# A nanobody against a DUF4760 protein, swap by swap

A glutamate sits in the middle of this site, its negative charge right beside a leucine and a valine on the same helix. It belongs to a DUF4760 domain-containing protein from Sphingorhabdus lutea, and the binder is a nanobody of 119 residues. All structures and binding effects here are computed, not measured, and may be mistaken.

Target sequence: MAFVTIYSNRKMAKRRGTLDLIMHIESDGDLIAARKEFIKLKKGEFNSAKWGKEDEKDSEEANNIRTTLNVNELVAVSIKEGVIDEMVFRRWFNGAYIDDYQTMTGYLNEVRNYKNNPKIFCEFEALAKKWQDDKDWDGKPNWMTRKWKAICNIFAA

Starting nanobody: QVQLVESGGGLVQPGGSLRLSCAASGFFILFYETYWVRQAPGKGPEWLSHMSAISGSTKYTDSVKGRFTISRDNAKNTLYLQMNSLKPDDTAVYYCVAKRFRYSYKPYWGQGTQVTVSS

The predicted pose of the binder on its target:
């Protein structure tokens, strides 16, 4: 019975942590606004490397990219530390998460270069590559994933 | 709106103890980098302790290591600083500071609470 109790406690802690992270993202107007502007920026002619250069570091565009990718980094670390449920987030965010990485490689390279720091957004990158390389992902939602999609409607575009 | 409200400061004799609290509202303290910072009269700010977002890993400056303990209660959304073996040199205004996770630079500061260590 001790092992069942420990497993149940971990599962409940992840549910609570997952809900808290969703509420963190959904209740922060700055994060929401940054994501909206990030999506708009990607629709036109788009060169992510431009916005990673030092002379653009204080631009509105660079700030919105950094704010958006910080959320992705927070998710990756929260999964790594066992605070949130990876499968729940992946079922809703797999495509967007991978796309954010693929479209932002130029930005990542430029920021890492001028800051001389290869670790910037490294947890986001590692998780995105993990999901990208998993060719067997079927993507089918379950009842739990449907609840998260309803809560996180800003990613359901 | 993000708010940080410190409490628990006061007058204490050398060798005594105090526990400072920092009640956070408008955000979940679990997802922020959090710090205790003090400023004594005529001195610059001293960053005493840090608690990492998520993991809760802690770091301390040498002047307080072993005497001060940072902790957090995520259910109460509150950061704490337990201060033991207080010295006159610990007299300062103590601030709670929160920063967004990682590559954001906008800090949020509390109003500060006065700690006075005197005979």
């Amino acid at each position: 019975m001790a092992f069942v109790t420990i497993y149940s406690n971990r599962k409940m802690a992840k549910r609570r942590g997952t809900l808290d992270l969703i509420m963190h993202i959904e209740s922060d107007g700055d994060l929401i606004a940054a994501r909206k502007e990030f999506i708009k920026l990607k629709k036109g002619e788009f060169n992510s490397a431009k916005w990673g250069k030092e002379d653009e570091k204080d631009s509105e565009e660079a700030n919105n990219i950094r704010t958006t990718l910080n959320v992705n980094e927070l998710v990756a670390v929260s999964i790594k530390e066992g605070v949130i449920d990876e499968m729940v987030f992946r079922r809703w965010f797999n495509g967007a998460y991978i796309d954010d990485y693929q479209t932002m490689t130029g930005y990542l390279n430029e920021v890492r270069n001028y800051k001389n720091n290869p670790k910037i957004f490294c947890e986001f990158e590692a998780l995105a590559k993990k999901w990208q390389d998993d060719k067997d992902w079927d993507g089918k939602p379950n009842w739990m994933t449907r609840k998260w999609k309803a809560i996180c409607n800003i990613f359901a575009a | 709106q993000v708010q940080l409200v410190e409490s628990g400061g006061g007058l204490v004799q050398p060798g005594g103890s105090l526990r400072l609290s920092c009640a956070a509202s408008g955000f979940f303290i679990l997802f922020y980098e959090t710090y205790w910072v003090r400023q004594a009269p005529g001195k610059g700010p001293e960053w005493l302790s840090h608690m990492s977002a998520i993991s809760g890993s802690t770091k301390y400056t040498d002047s307080v290591k072993g005497r001060f303990t940072i902790s957090r209660d995520n259910a109460k959304n509150t950061l704490y600083l337990q201060m033991n073996s207080l010295k006159p040199d610990d007299t300062a205004v103590y601030y709670c500071v929160a920063k967004r996770f990682r590559y954001s630079y906008k800090p949020y500061w509390g109003q500060g609470t006065q700690v006075t260590v005197s005979s």

Numbering runs sequentially along each chain, without an antibody scheme. The glutamate is target E73, and its neighbours are L74 and V77. The nanobody's CDR3 lies over this helix, CDR1 meets the target around H24, and CDR2 reaches toward target E81 and V83. Every swap is in the nanobody, and each variant is compared with the template, the best design so far.

## 1. Position 101

The first swap is F to Y at position 101 in CDR3, where the phenylalanine rests on target E73, L74 and V77. Predicted binding is weaker. Tyrosine keeps those neighbours, and binder K106 even gains a salt bridge to target D30, so the contacts do not explain the loss. Burying a hydroxyl may be the cost.

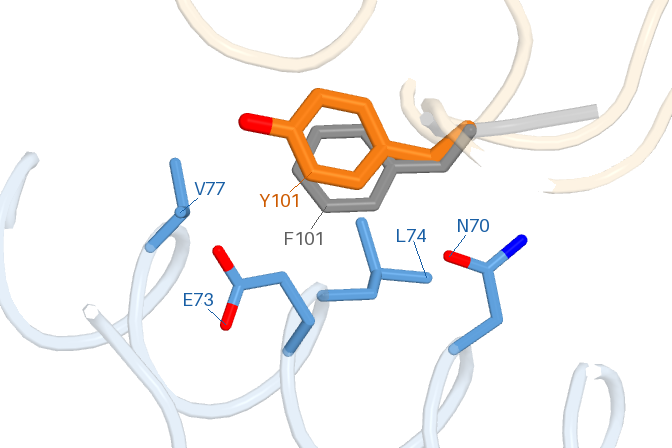
F to Y at position 101, with the old side chain gray, the new one orange, and target N70, E73, L74 and V77 blue. Only one of the repeated predictions is pictured each time, with dashes for its possible hydrogen bonds; the text counts only contacts that most of the models share.

## 2. Position 101

F to R at position 101 puts a positive charge in place of the ring against target E73, L74 and V77. Predicted binding is far weaker, and no reliable pose emerges. Despite the nearby glutamate, the leucine and valine probably make this spot too oily for a charge.

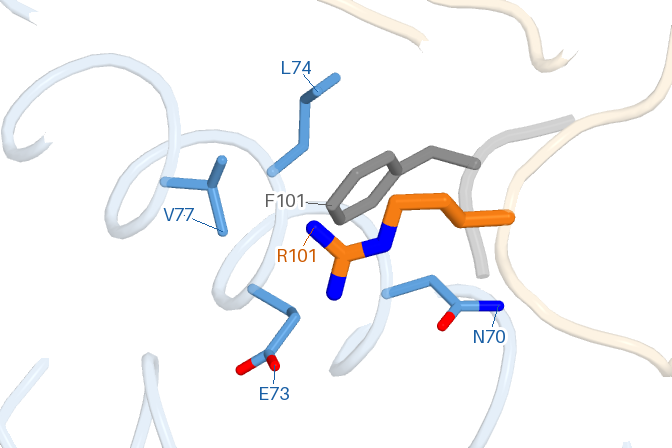
F to R at position 101, laid onto the template's pose beside target N70, E73, L74 and V77.

## 3. Position 28

In CDR1, F to H at position 28 replaces a ring lying against target D20, M23 and H24. Predicted binding is about the same. Histidine touches and hydrogen-bonds to D20, and binder F101 gains a backbone hydrogen bond to target N70. These may offset the lost packing, and the template stays.

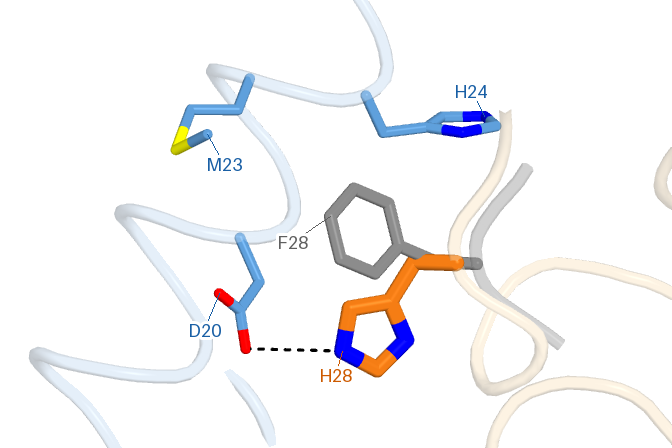
F to H at position 28, with target D20, M23 and H24.

## 4. Position 28

F to K at position 28 trades the same ring, on target D20, M23 and H24, for a flexible, charged chain. Again predicted binding hardly moves. Lysine ends up near the like charge of target R16, while binder F101 gains the same backbone bond. The phenylalanine's packing apparently contributes little.

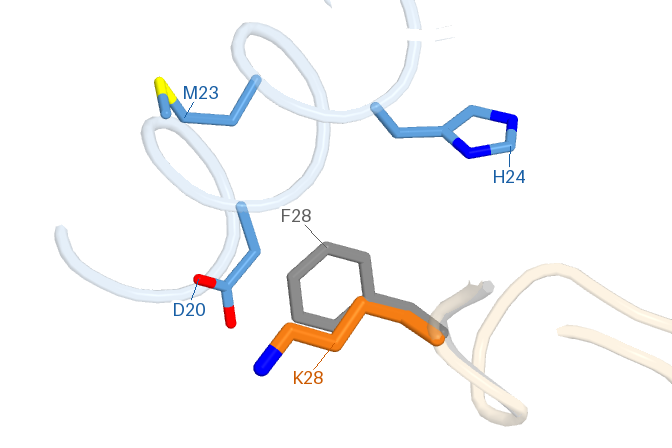
F to K at position 28, with target D20, M23 and H24.

## 5. Position 101

F to H at position 101 offers target E73, L74 and V77 a smaller, more polar ring. The result is weaker predicted binding. Histidine moves over to target L31 and N70. Binder R102 loses its packing on E73, and binder Y103 its backbone bond to target R66, although binder Y105 now reaches R66. Aromaticity alone seems insufficient here.

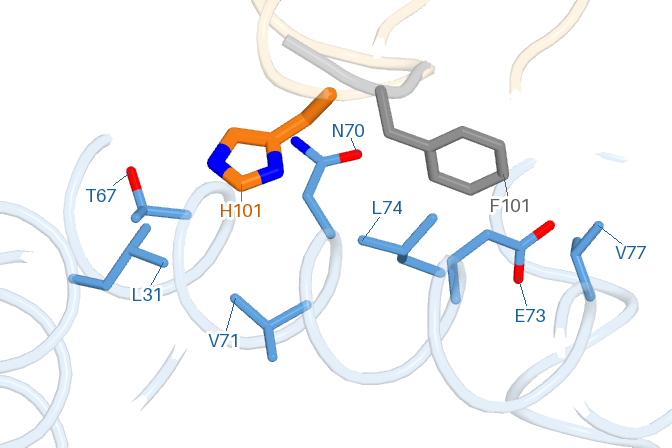
F to H at position 101, among target L31, N70, E73, L74 and V77.

## 6. Position 28

F to P at position 28 replaces the ring on target D20, M23 and H24 with a residue that constrains the backbone. Predicted binding is stronger, and this variant becomes the template. Proline still touches D20 and H24, while binder F31 leaves them and gains target G17, V83 and I84. Since histidine and lysine made little difference, the benefit probably comes from loop shape, which seats F31 in more hydrophobic surroundings.

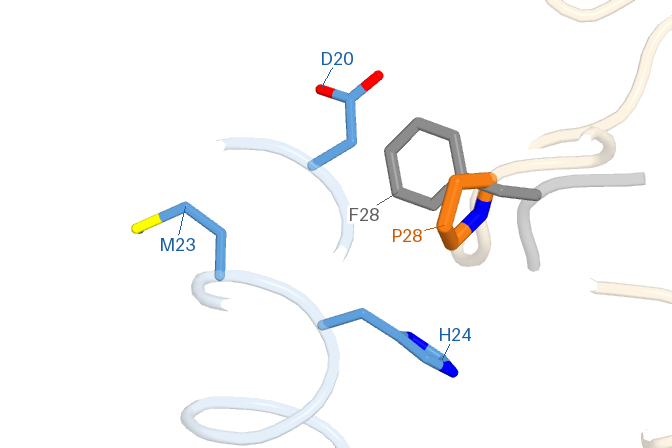
F to P at position 28, with target D20, M23 and H24.

## 7. Position 105

Y to F at position 105 removes the hydroxyl from a CDR3 residue with no lasting target contact. Predicted binding is essentially unchanged. Phenylalanine finds no steady partner either, so the hydroxyl looks dispensable. The template keeps its tyrosine.

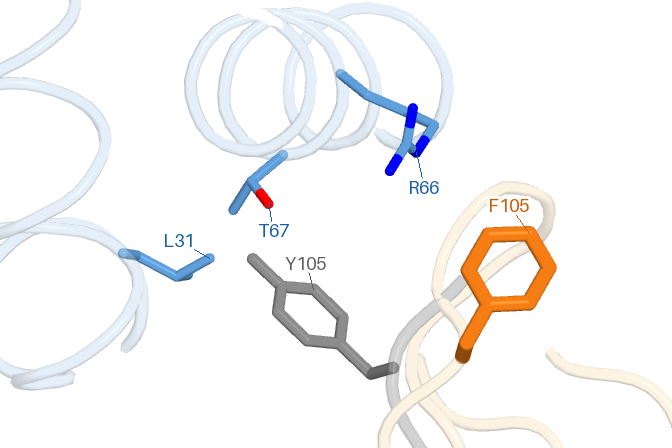
Y to F at position 105, with target L31, R66 and T67.

## 8. Positions 31, 100 and 105

This variant combines F to M at position 31, R to K at position 100 and Y to S at position 105. Binder F31 packs against target G17, L21, L74, V83 and I84. Binder R100 forms salt bridges with target D28 and D30 and touches target L31, while Y105 has no steady partner.

Predicted binding is much weaker. The pose shifts, with methionine on target D20, L21 and H24, lysine bridging only to D28, and serine unengaged. Losing the ring's hydrophobic seat or arginine's broad charged tip could each matter, but the effects cannot be separated.

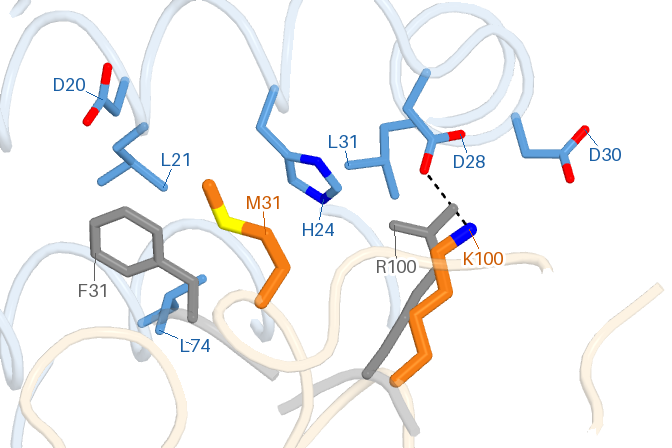
F to M at position 31 and R to K at position 100, with target L21, H24, D28, D30 and L74.

## 9. Positions 30, 54 and 57

The swaps are L to R at position 30, I to V at position 54 and S to T at position 57. Binder L30 touches target V83, I54 lies across target L74, V77, S78, E81 and V83, and S57 makes no steady contact. Predicted binding is far weaker, with no dependable pose. A charge beside hydrophobic V83 is a plausible cause, though it is not tested alone.

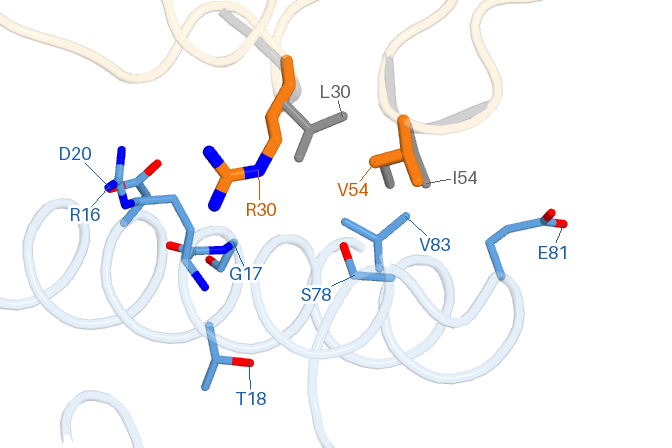
I to V at position 54 and L to R at position 30, laid onto the template's pose with target R16, D20, E81 and V83.

## 10. Positions 101, 102 and 103

CDR3 takes F to Q at position 101, R to N at position 102 and Y to N at position 103. F101 covers target E73, L74 and V77, and R102 forms a salt bridge with E73. Y103 packs on target R66, N70, I120 and F121 and hydrogen-bonds to the F121 backbone. The main chain here also bonds to R66 and N70.

This variant has much weaker predicted binding and no trustworthy pose. Amides presumably cannot replace the combination of aromatic surface and charge.

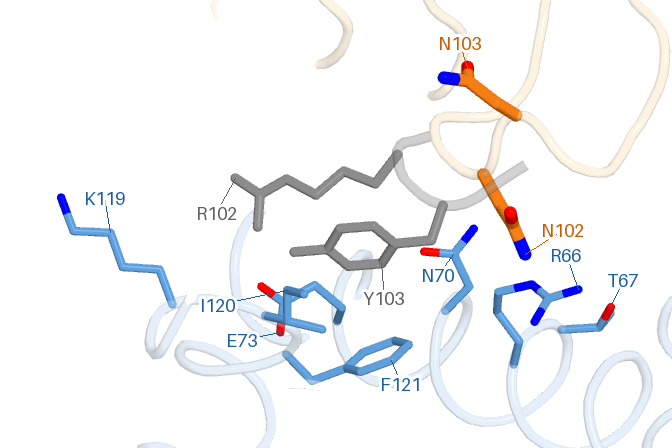
Y to N at position 103 and R to N at position 102, laid onto the template's pose with target R66, N70, E73, I120 and F121.

## 11. Positions 100, 103 and 104

Next come R to Q at position 100, Y to V at position 103 and S to V at position 104. R100 pairs with target D28 and D30, Y103 spans target R66, N70, I120 and F121, and S104 grazes N70.

Predicted binding comes out far weaker. Glutamine only brushes target H24 and L31, V103 keeps just N70, and V104 meets R66. The lost salt bridges and lost reach to F121 are both likely contributors.

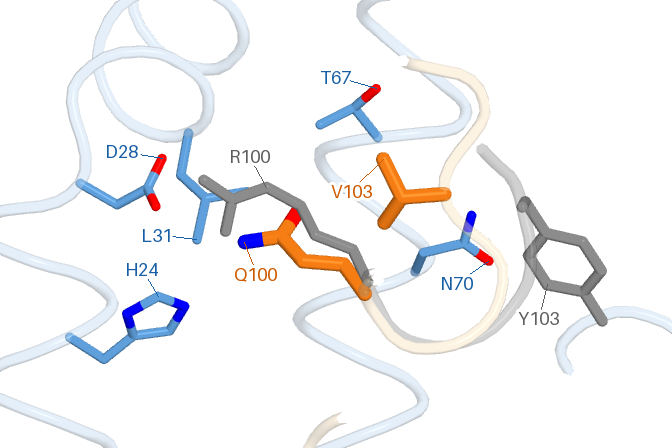
Y to V at position 103 and R to Q at position 100, with the template laid onto the new pose beside target H24, D28, L31 and N70.

## 12. Position 101

F to Q at position 101 now stands alone, replacing the ring on target E73, L74 and V77. Predicted binding is much weaker. Glutamine turns to target T67 and N70, hydrogen-bonding to the T67 backbone. The pose shifts, and binder F31 loses target G17 and L74. Every replacement so far is more polar than phenylalanine, suggesting that this patch needs a nonpolar partner.

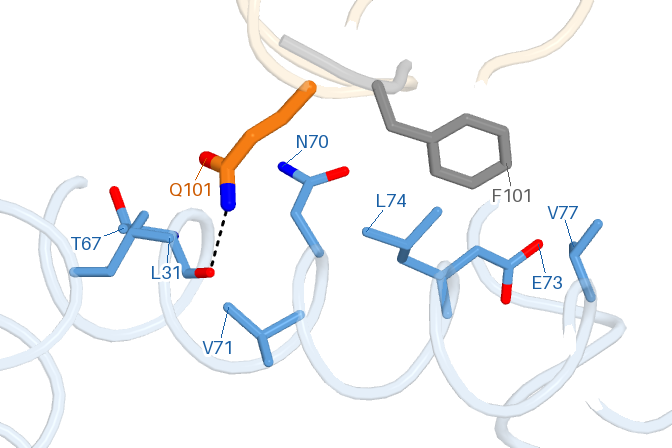
F to Q at position 101, among target T67, N70, E73, L74 and V77.

## 13. Positions 30, 54 and 100

This variant carries L to G at position 30, I to E at position 54 and R to H at position 100. Binder L30 touches target V83, I54 covers the stretch from target L74 to V83, and R100 pairs with target D28 and D30.

Predicted binding is far weaker, and no convincing pose is found. Each swap is suspect: glycine removes packing, glutamate would face target E81, and histidine is mostly uncharged.

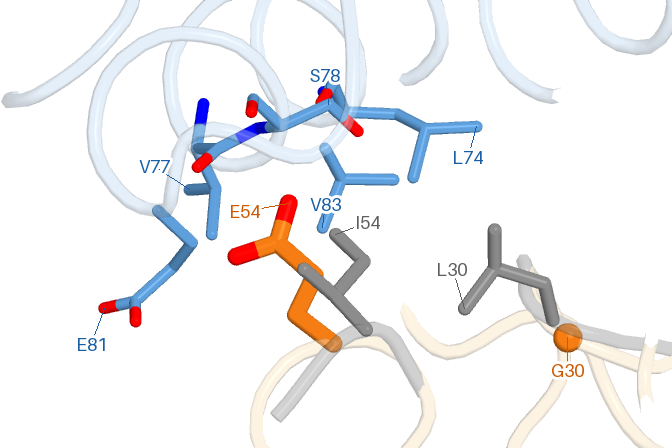
I to E at position 54 and L to G at position 30, laid onto the template's pose with target L74, V77, S78, E81 and V83.

## 14. Positions 32, 54 and 107

Here the swaps are Y to F at position 32, I to V at position 54 and P to Y at position 107. Y32 packs on and hydrogen-bonds to target H24, I54 touches target L74, V77, S78, E81 and V83, and P107 has no steady contact.

Predicted binding is stronger, and all three swaps enter the template. F32 packs on H24 without the hydrogen bond, V54 keeps everything but L74, and Y107 has no steady partner. Binder F31 regains target D20, while R100 loses target L31. The contacts do not explain the gain, and no single swap can claim it. Valine is evidently tolerated, which points suspicion in variant 9 toward the other swaps.

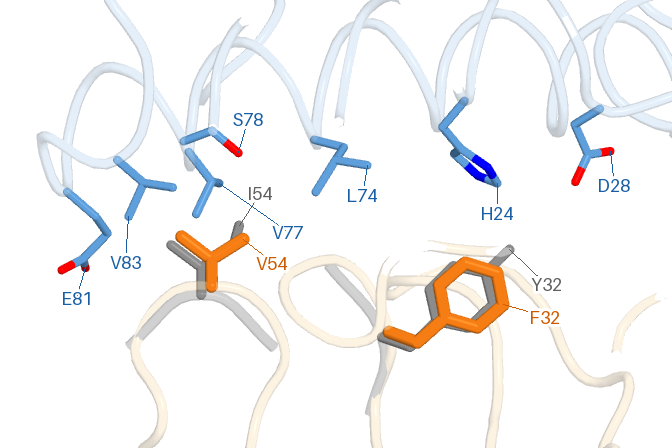
I to V at position 54 and Y to F at position 32, with target H24, V77, S78, E81 and V83.

## 15. Positions 54, 101 and 103

V to F at position 54 joins F to Y at position 101 and Y to Q at position 103. V54 sits on target V77, S78, E81 and V83, F101 on target E73, L74 and V77, and Y103 extends from target R66 to F121.

The outcome is much weaker predicted binding, without a credible pose. Tyrosine at 101 was already unfavorable alone, and crowding at 54 or losing the ring at 103 may add to that.

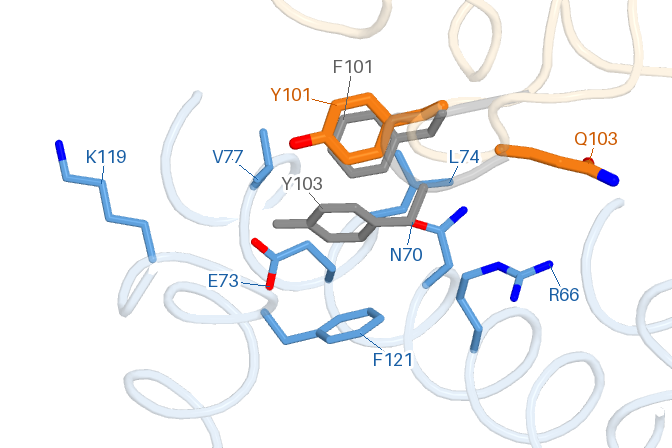
Y to Q at position 103 and F to Y at position 101, laid onto the template's pose with target R66, N70, E73, L74, V77 and F121.

## 16. Position 54

V to W at position 54 puts the largest side chain where valine meets target V77, S78, E81 and V83. Predicted binding is far weaker. Tryptophan touches L74, S78 and V83, but binder L30 and F31 both lose V83. New polar contacts, from binder R100 to target H24 and binder K106 to target D30, do not compensate. The bulky ring probably displaces CDR1 from its hydrophobic seat.

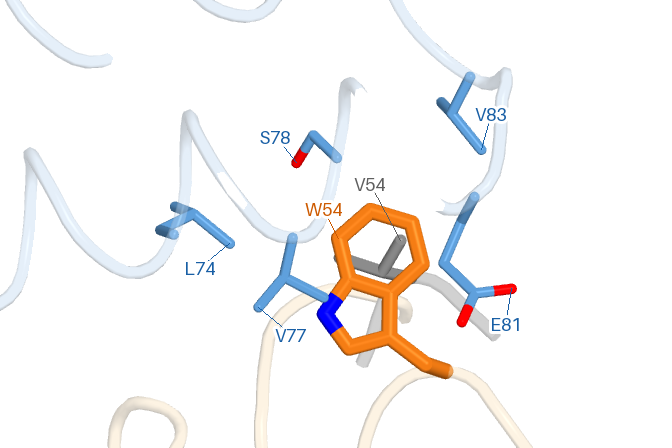
V to W at position 54, with target L74, V77, S78, E81 and V83.

## 17. Positions 27, 55 and 105

This variant has F to K at position 27, S to T at position 55 and Y to W at position 105. F27 skims target H24, S55 skims target E81, and Y105 packs on target R66.

Predicted binding is weaker. Lysine gains hydrogen bonds to H24 and a salt bridge to target D28, and threonine packs on E81. Tryptophan, however, only grazes R66, and binder F31 loses target I84. The lost packing may outweigh the polar gains, though no swap is isolated.

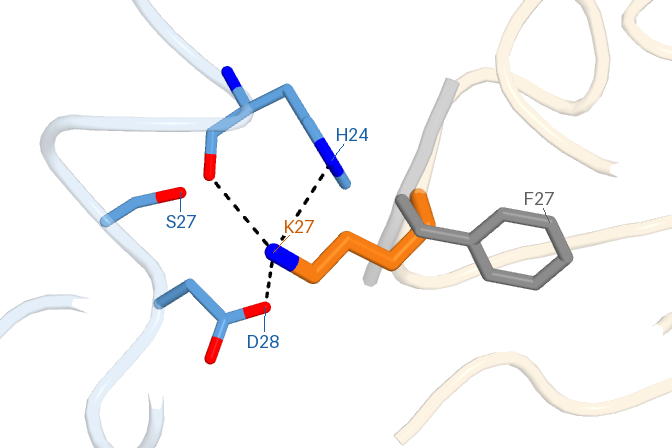
F to K at position 27, with target H24, S27 and D28.

## What this target wants

The best design is variant 14, carrying P28, F32, V54 and Y107. Its modelled interface is confident, and its predicted binding is far stronger than the starting nanobody's.

Final nanobody: QVQLVESGGGLVQPGGSLRLSCAASGFPILFFETYWVRQAPGKGPEWLSHMSAVSGSTKYTDSVKGRFTISRDNAKNTLYLQMNSLKPDDTAVYYCVAKRFRYSYKYYWGQGTQVTVSS

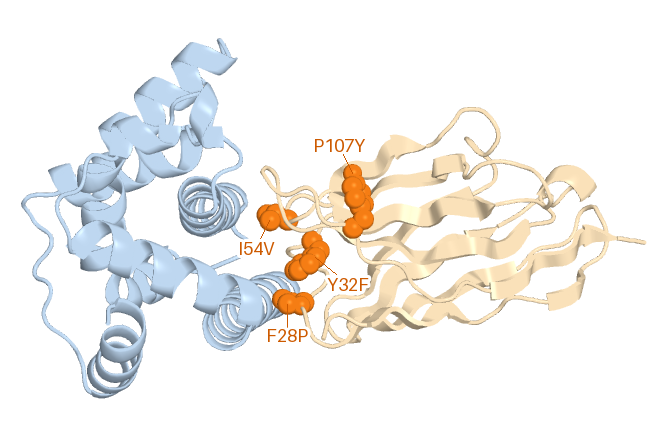
The final complex, with the target pale blue, the binder pale orange and the side chains that differ from the start as orange spheres.

The predictions favor a hydrophobic core: phenylalanine at binder position 101 on target L74 and V77, with a compact aliphatic residue at 54. In CDR1, they favor proline at 28, which appears to seat binder F31 against target L21, L74, V83 and I84, with binder L30 on V83 and a ring at 32 on target H24.

Around that core, the favored design keeps binder R100 on target D28 and D30, R102 on target E73, and Y103 reaching target I120 and F121, with the CDR3 backbone bonded to target R66 and N70. Positions 30, 31, 32, 100, 102 and 103 change only in combinations, so their individual needs are less certain.

The predictions argue against polarity or charge at 101, tryptophan's bulk at 54, and giving up hydrophobic packing in exchange for extra salt bridges or hydrogen bonds.